Tuning a minibinder against an HTH asnC-type domain-containing protein

An exposed strand edge beside a helix poses a mixed chemical problem: a binder must satisfy backbone hydrogen bonds, cover hydrophobic side chains and accommodate the charges around them. Here that surface belongs to an HTH asnC-type domain-containing protein from Bacilli. All structures and binding effects below are model predictions, and experiments might show something different.

Target sequence: MDELDQQILYLLNENSKLSNKKIGEKIHLTGQAVGQRIAYLKDQGIIENYTITIKQDEKQFIRIFMETNQFATIERVINEFKEIDEFYKVSGHACYLVVAYFNQPRLKVFIEKISKWARCSVDSVVGSRKKI

Starting binder, 69 residues: RRLSIEELRQYRFEDGDRRYDARDAVSIRRISDNGNRFYEVEFREDGDYTAILLVNEDGRLIAIIRHLR

This is the structural model for those sequences.
Amino acid sequence: MDELDQQILYLLNENSKLSNKKIGEKIHLTGQAVGQRIAYLKDQGIIENYTITIKQDEKQFIRIFMETNQFATIERVINEFKEIDEFYKVSGHACYLVVAYFNQPRLKVFIEKISKWARCSVDSVVGSRKKI
Amino acid sequence: RRLSIEELRQYRFEDGDRRYDARDAVSIRRISDNGNRFYEVEFREDGDYTAILLVNEDGRLIAIIRHLR
């Protein structure tokens, strides 16, 4: 992956609706050349998906601390929840990190469900501080 | 046998470097909702934050929920 590919990724990460022509204008390539590079980045799996950001009334960062060794079981159970936006196995003190948008009743269902294997610490998002 | 609120007041809980003594809780409530049975033990934290500890009927900490008051 070269410098031009990195610039294309940066521009798309800021605004994925930019046309190949518009990207090419910014980095001094033709739209056709940009399109070929994007196709390659997708084929290589460097560009995985295009998604949208949806405003959520409630959002949580949940750290999960295993109290058993049944890792495969809890992973399957956690993946059953539709409210999960991101789910990582992490290094450090916590075993997993979950980003989710539970309402309060659903959060309690989740906590009780996983309590057979783990306890968790939930940080409720107050707001973003990242400038767009 | 279910743990009483009076017995629960003798408990202390830890989450990383943070420690919670149930005697310092601003409220303790028994919750029975949709088959979920636990205690909510509420603490005030700095900066207008609240920590709600969910404790099962056996006195085991199952979750800490932190949010802005």

The binder's sixth strand pairs with the target's strand at Cys120, Val122 and Ser124, while its side chains reach Leu107, Ile111 and Ser115 on the target's helix. Each variant is made from the template, meaning the best design so far, and its mutations carry forward only if it becomes the new template.

Q: Binder Ile62, on the sixth strand, rests against target Ile111 and Ser115 and pairs with the backbone of Cys120. Would I62W disrupt binding?

A: Yes, predicted binding is severely disrupted. No reliable bound arrangement emerges, perhaps because the indole ring is too large to fit against the helix.

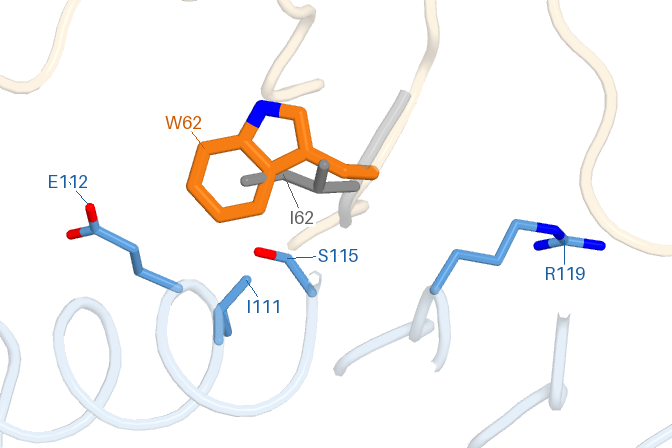
I62W beside target Ile111, Glu112, Ser115 and Arg119, with the old side chain gray, the new one orange and target residues blue. Dashes in these pictures mark polar contacts in a single prediction; some don't hold up in repeat predictions, and the text doesn't count them.

Q: Binder Ile64 pairs with the target backbone at Cys120 and Val122, and binder Ile65 nestles among target Leu107, Ile111 and Val122. After I64L and I65F, is binding more or less avid?

A: Far less avid, the prediction suggests. The binder cannot be placed with confidence. Phenylalanine may crowd the hydrophobic patch, though the two mutations cannot be separated.

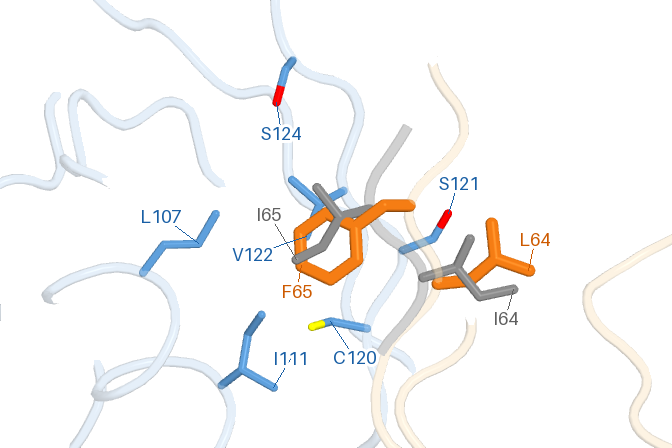
I64L and I65F near target Leu107, Ile111, Cys120 and Val122.

Q: Binder Ile64 and Arg66 both pair with the target strand, and Arg66 also hydrogen-bonds to target Ser121 and forms a salt bridge with Asp123. If I64Q and R66L were made, would binding suffer?

A: Yes, it is expected to suffer. Gln64 keeps its backbone bonds, but Leu66 retains only the one to target Val122, and binder Tyr49 leaves target Val126. Losing arginine's polar network is a plausible cause.

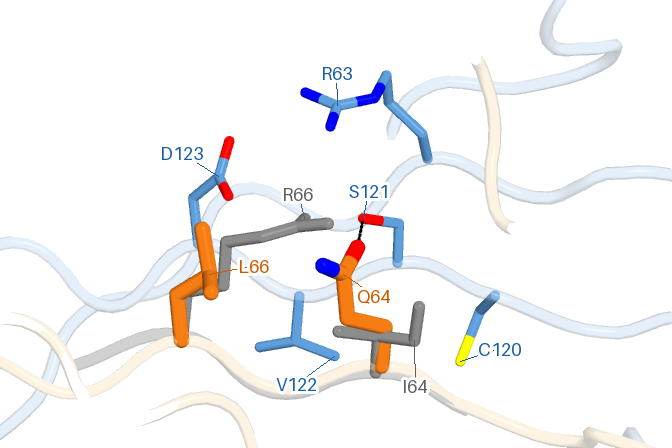
I64Q and R66L with target Arg63 and Cys120 through Asp123.

Q: Binder His67, on the sixth strand, only grazes target Ser124. Does H67F weaken or strengthen binding?

A: Neither; modelled binding is steady. Phenylalanine makes the same glancing contact, so its hydrophobic ring probably finds little to cover.

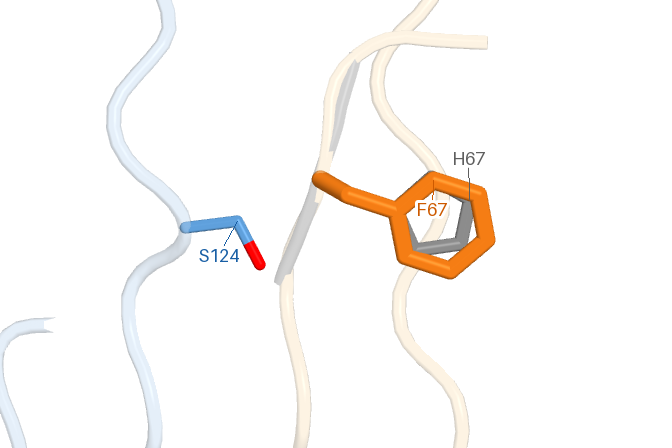
H67F beside target Ser124.

Q: Binder Glu40, on the fourth strand, forms a salt bridge with target Lys108, while binder Ile64 and Arg66 hold the target strand. Do E40Q, I64F and R66N strengthen or weaken the complex?

A: They weaken it, as computed. Gln40 scarcely reaches Lys108, Phe64 keeps its backbone pairing, and Asn66 bonds only to target Val122. Binder Tyr49 and Ile65 lose target Val126 and Ile111, respectively. Removing Arg66 is again a suspect, though not an isolated one.

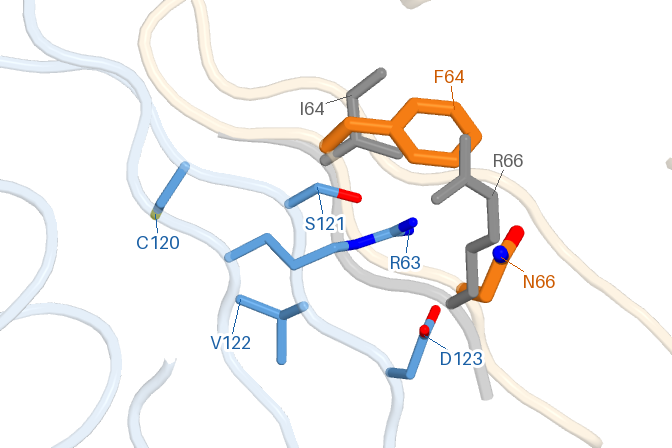
I64F and R66N with target Arg63 and Cys120 through Asp123.

Q: Would E40N alone, which replaces the binder's salt-bridge partner for target Lys108, disrupt binding?

A: No, predicted binding looks undisturbed. Asn40 makes no lasting contact, while binder Phe38 and Asp33 come close to target Glu112. The salt bridge appears dispensable.

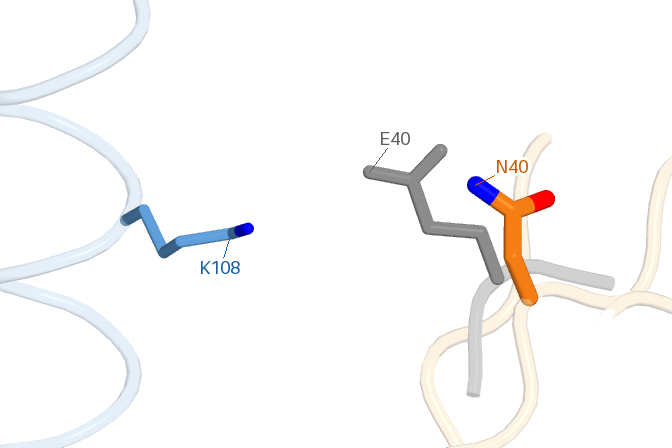
E40N beside target Lys108.

Q: In a binder loop, Arg37 has no stable target contact and Phe38 brushes target Lys108. After R37F and F38M, is binding more or less avid?

A: Apparently neither; computed binding looks unchanged. Neither new side chain settles on the target, so their hydrophobic surface probably goes unused.

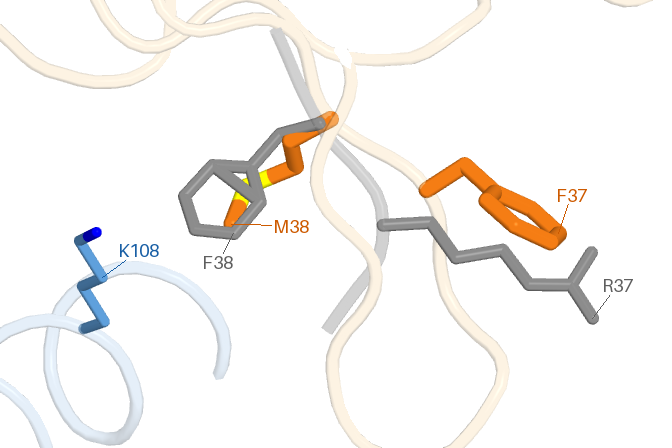
R37F and F38M with target Lys108.

Q: Binder Gly35, in the same loop, has no regular partner on the target. If G35N were made, would binding suffer?

A: No, it is predicted to hold steady. Asn35 skims target Glu112, and binder Ala63 meets target Cys120. Binder Tyr49 loses target Val126 and binder Arg66 loses its bridge to target Asp123, suggesting that neither contact is essential.

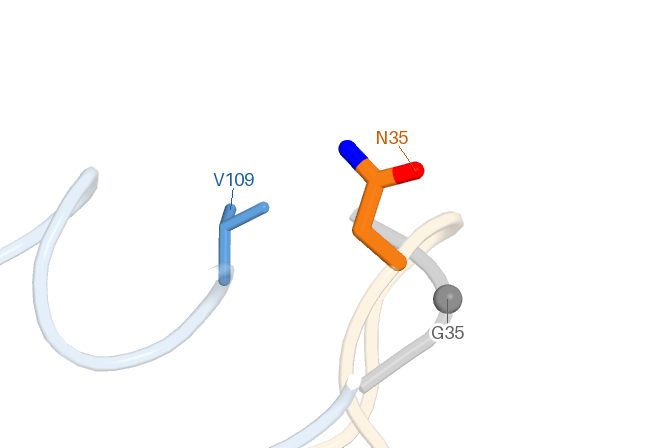
G35N near target Val109.

Q: Binder Gly35 makes no firm contact, whereas Leu68, on the sixth strand, leans on target Val126. Do G35A and L68K weaken or strengthen binding?

A: Neither, according to the prediction. Ala35 grazes target Glu112, and Lys68 still covers Val126, presumably with its hydrocarbon stem. The shifts at binder Ala63, Tyr49 and Arg66 recur, and binder Asn36 leaves Glu112.

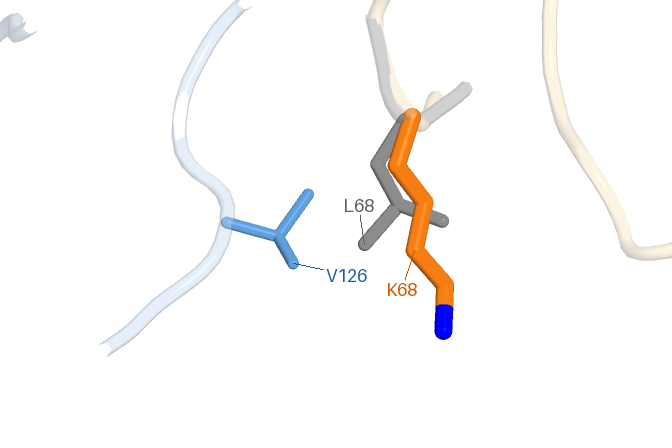
L68K beside target Val126.

Q: Binder loop residue Arg60 bridges to target Glu67 and bonds to the Ser115 backbone; binder Arg37 is unengaged and Ile64 pairs with the target strand. Do R37Q, R60H and I64V strengthen or weaken the complex?

A: They do neither in the model. Gln37 and His60 lack stable contacts, and Val64 preserves the pairing. New packing of binder Leu61 on target Arg119 and binder Phe38 on target Glu112 may offset the lost bonds.

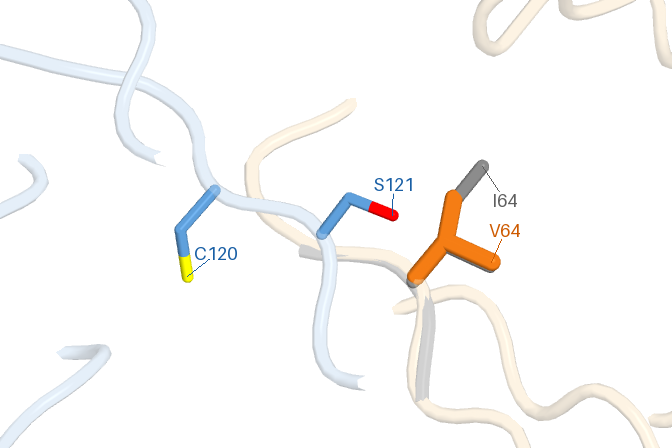
I64V beside target Cys120 and Ser121.

Q: Binder Ala63, on the sixth strand, sets its methyl group against target Ile111. Would A63Y disrupt binding?

A: Yes, modelled binding is badly disrupted, and no trustworthy complex forms. A space suited to alanine probably cannot take tyrosine without prying the paired strands apart.

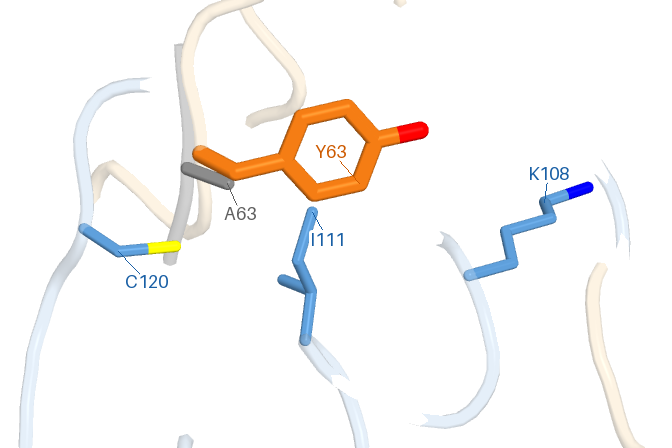
A63Y with target Lys108, Ile111 and Cys120.

Q: Binder loop residue Asn36 lies against target Glu112, and binder Ile64 pairs with target Cys120 and Val122. After N36I and I64V, is binding more or less avid?

A: More avid, by prediction, and this variant becomes the template. Ile36 contacts target Val109 as well as Glu112, while Val64 keeps the backbone bonds. Added hydrophobic contact with the helix is the likelier explanation, although neither mutation is tested alone.

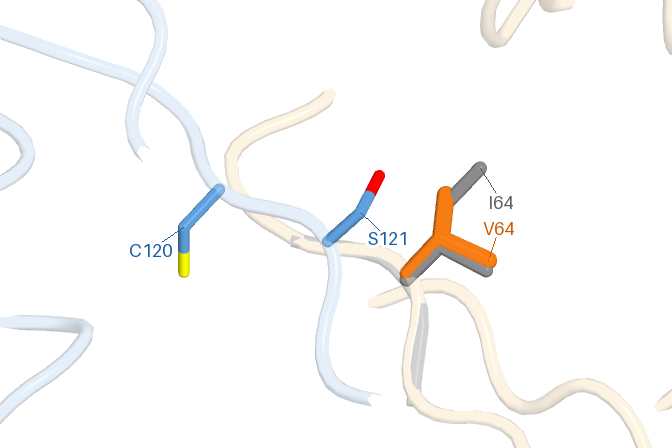
I64V with target Cys120 and Ser121.

Q: Binder Ile62 touches target Ile111 and Ser115 and bonds to the Cys120 backbone. If I62L were made, would binding suffer?

A: No, predicted binding actually improves, and I62L joins the template. Leu62 keeps Ser115 and the backbone bond but gives up Ile111, while binder Ala63 gains contact with Cys120. Moving the side chain's branch point outward may let the strands settle together without tryptophan's bulk.

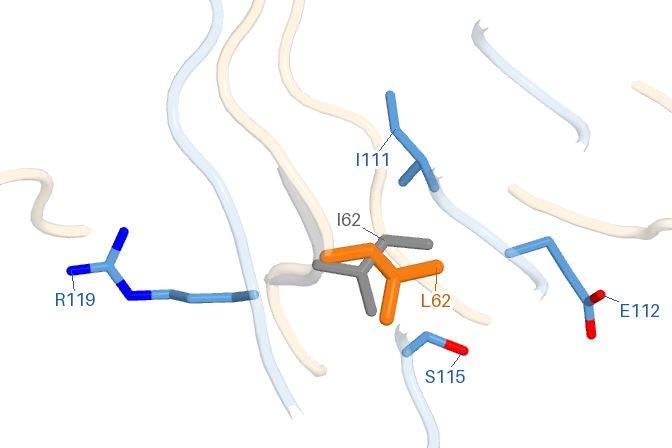
I62L beside target Ile111, Glu112, Ser115 and Arg119.

Q: Binder Glu14, on the first strand, and Leu61, in a loop, both lightly touch target Arg119. Do E14M and L61V weaken or strengthen binding?

A: They weaken computed binding. Val61 still brushes Arg119, but Met14 has no stable contact. Binder Asp15 loses its hydrogen bond to target Ser121, and binder Arg66 its bridge to target Asp123. Removing negative charge near Arg119 may contribute.

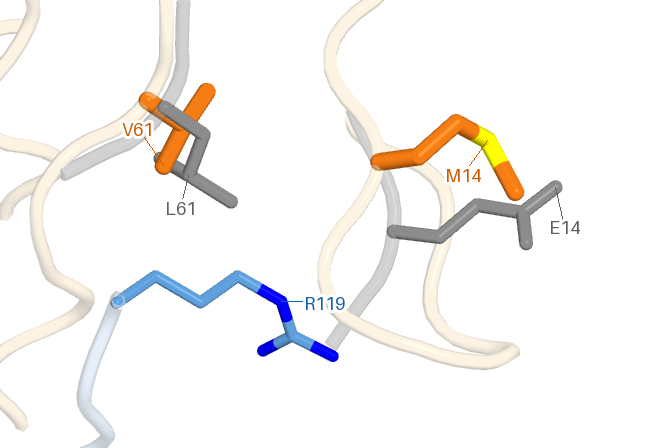
E14M and L61V around target Arg119.

Q: Binder Leu61 grazes target Arg119, and binder Leu68 rests on target Val126. Do L61K and L68E strengthen or weaken the complex?

A: They are predicted to weaken it. Glu68 still meets Val126, but Lys61 puts a positive charge beside Arg119, and binder Asp15 loses its bonds to both Arg119 and target Ser121. Repulsion may unsettle this cluster, though Glu68 could share the blame.

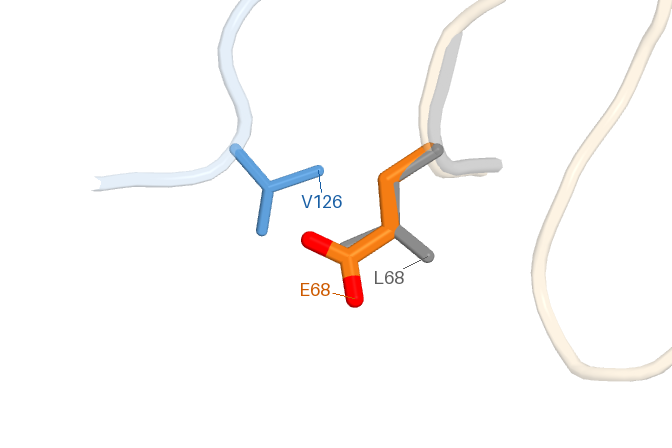
L68E beside target Val126.

Q: Binder Glu14 only just reaches target Arg119. Would E14D, which shortens it but keeps its charge, disrupt binding?

A: No, modelled binding looks undisturbed. Asp14 remains a marginal contact. Binder Asp15 trades its bonds with target Arg119 and Ser121 for a backbone hydrogen bond to Arg119, and binder Asp17 gains a salt bridge to target Arg63. These changes may roughly cancel.

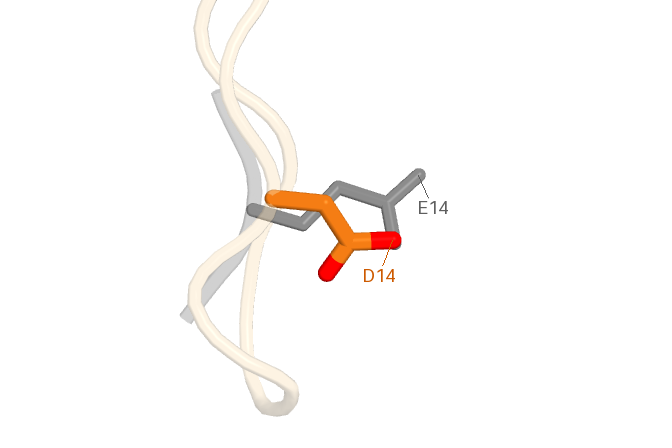
E14D, with no target residue close enough to be drawn.

Q: Binder Ile36 lies across target Val109 and Glu112, and binder Phe38 now rests on target Lys108. After I36V and F38Y, is binding more or less avid?

A: Apparently neither; predicted binding looks unchanged. Val36 keeps only Glu112, and Tyr38 hardly reaches Lys108. The Val109 contact therefore seems optional, and may not by itself explain the earlier gain with N36I and I64V.

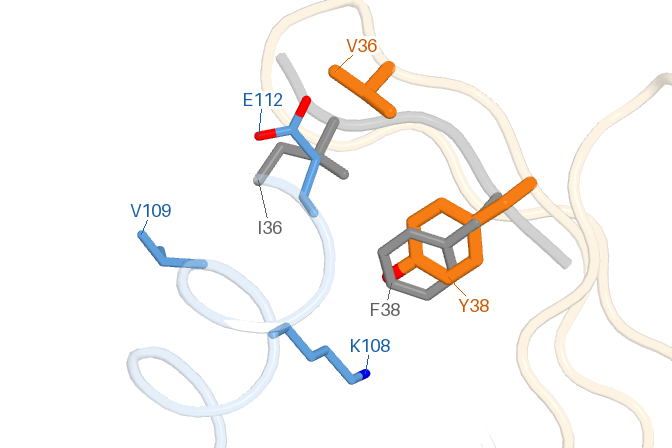
I36V and F38Y with target Lys108, Val109 and Glu112.

Q: Binder Glu40 still forms its salt bridge with target Lys108. If E40K were made, would binding suffer?

A: Yes, it is expected to suffer. Lys40 finds no lasting partner, and binder Ala63 loses target Cys120. Since neutral asparagine is tolerated on the earlier template, positive charge near Lys108 is a likelier cause than the missing bridge.

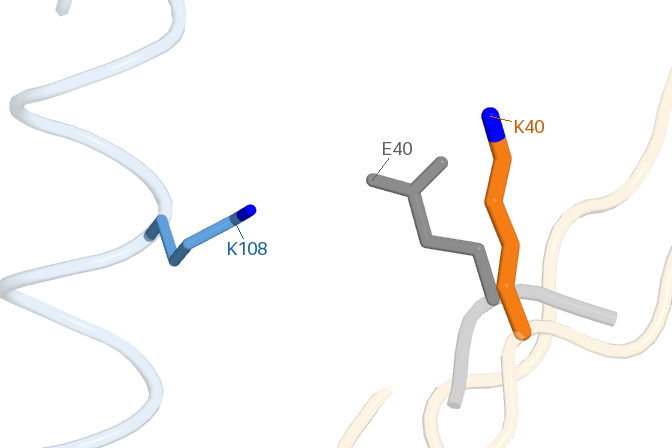
E40K beside target Lys108.

Q: In the binder's loops, Gly16 skims target Arg119 and Phe38 rests on target Lys108, while binder His67 grazes target Ser124. Do G16L, F38G and H67R weaken or strengthen binding?

A: They strengthen predicted binding, and all three enter the template. Leu16 reaches target Phe65, a good hydrophobic match. Gly38 makes no stable contact, but may give its loop room, as binder Asn34 settles on target Pro105 and Lys108 and binder Ile36 also meets Lys108. Arg67 only brushes target Gln104 and Ser124, and binder Leu62 loses target Ser115. No single mutation can take the credit.

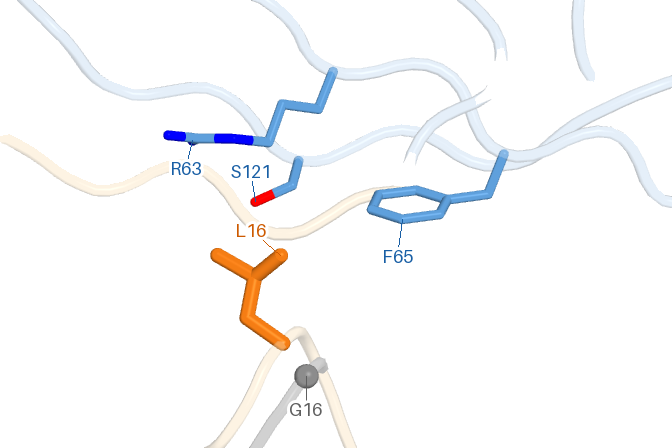
G16L with target Arg63, Phe65 and Ser121.

This template is the best design overall, carrying G16L, N36I, F38G, I62L, I64V and H67R. Its interface is modelled with confidence, and its predicted binding is far better than that of the start.

Final binder: RRLSIEELRQYRFEDLDRRYDARDAVSIRRISDNGIRGYEVEFREDGDYTAILLVNEDGRLLAVIRRLR

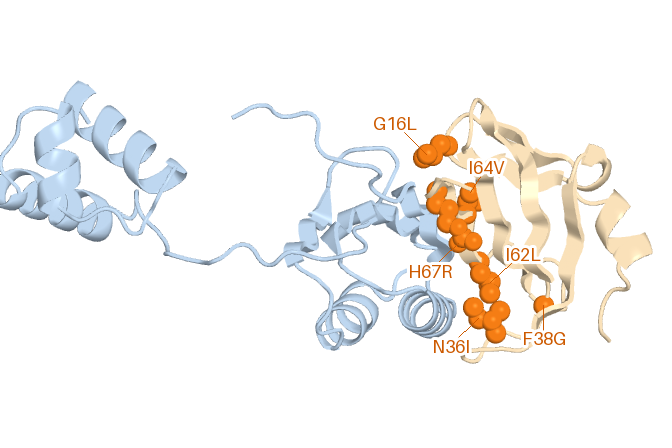
The final complex, with the target pale blue, the binder pale orange and side chains that differ from the start as orange spheres.

The predictions favor a binder whose positions 62, 64 and 66 pair with the target backbone at Cys120, Val122 and Ser124. Modest aliphatic side chains suit this strand: leucine at 62, alanine at 63, valine at 64 and isoleucine at 65, with Ala63, Ile65 and binder Leu54 covering target Ile111. Binder Arg66 is worth keeping, apparently more for its hydrogen bonds than for its salt bridge.

Around that core, the predictions favor acidic binder residues at 14 and 15 near target Arg119 and, in the combinations tried, leucine at 16 against target Phe65, a branched hydrophobic residue at 36 against the helix, and glycine at 38. The salt bridges from binder positions 40 and 60 look negotiable. The choices to avoid are aromatic rings at binder positions 62 and 63, and probably 65, and added positive charge at 40 facing target Lys108 or, less certainly, at 61 facing target Arg119.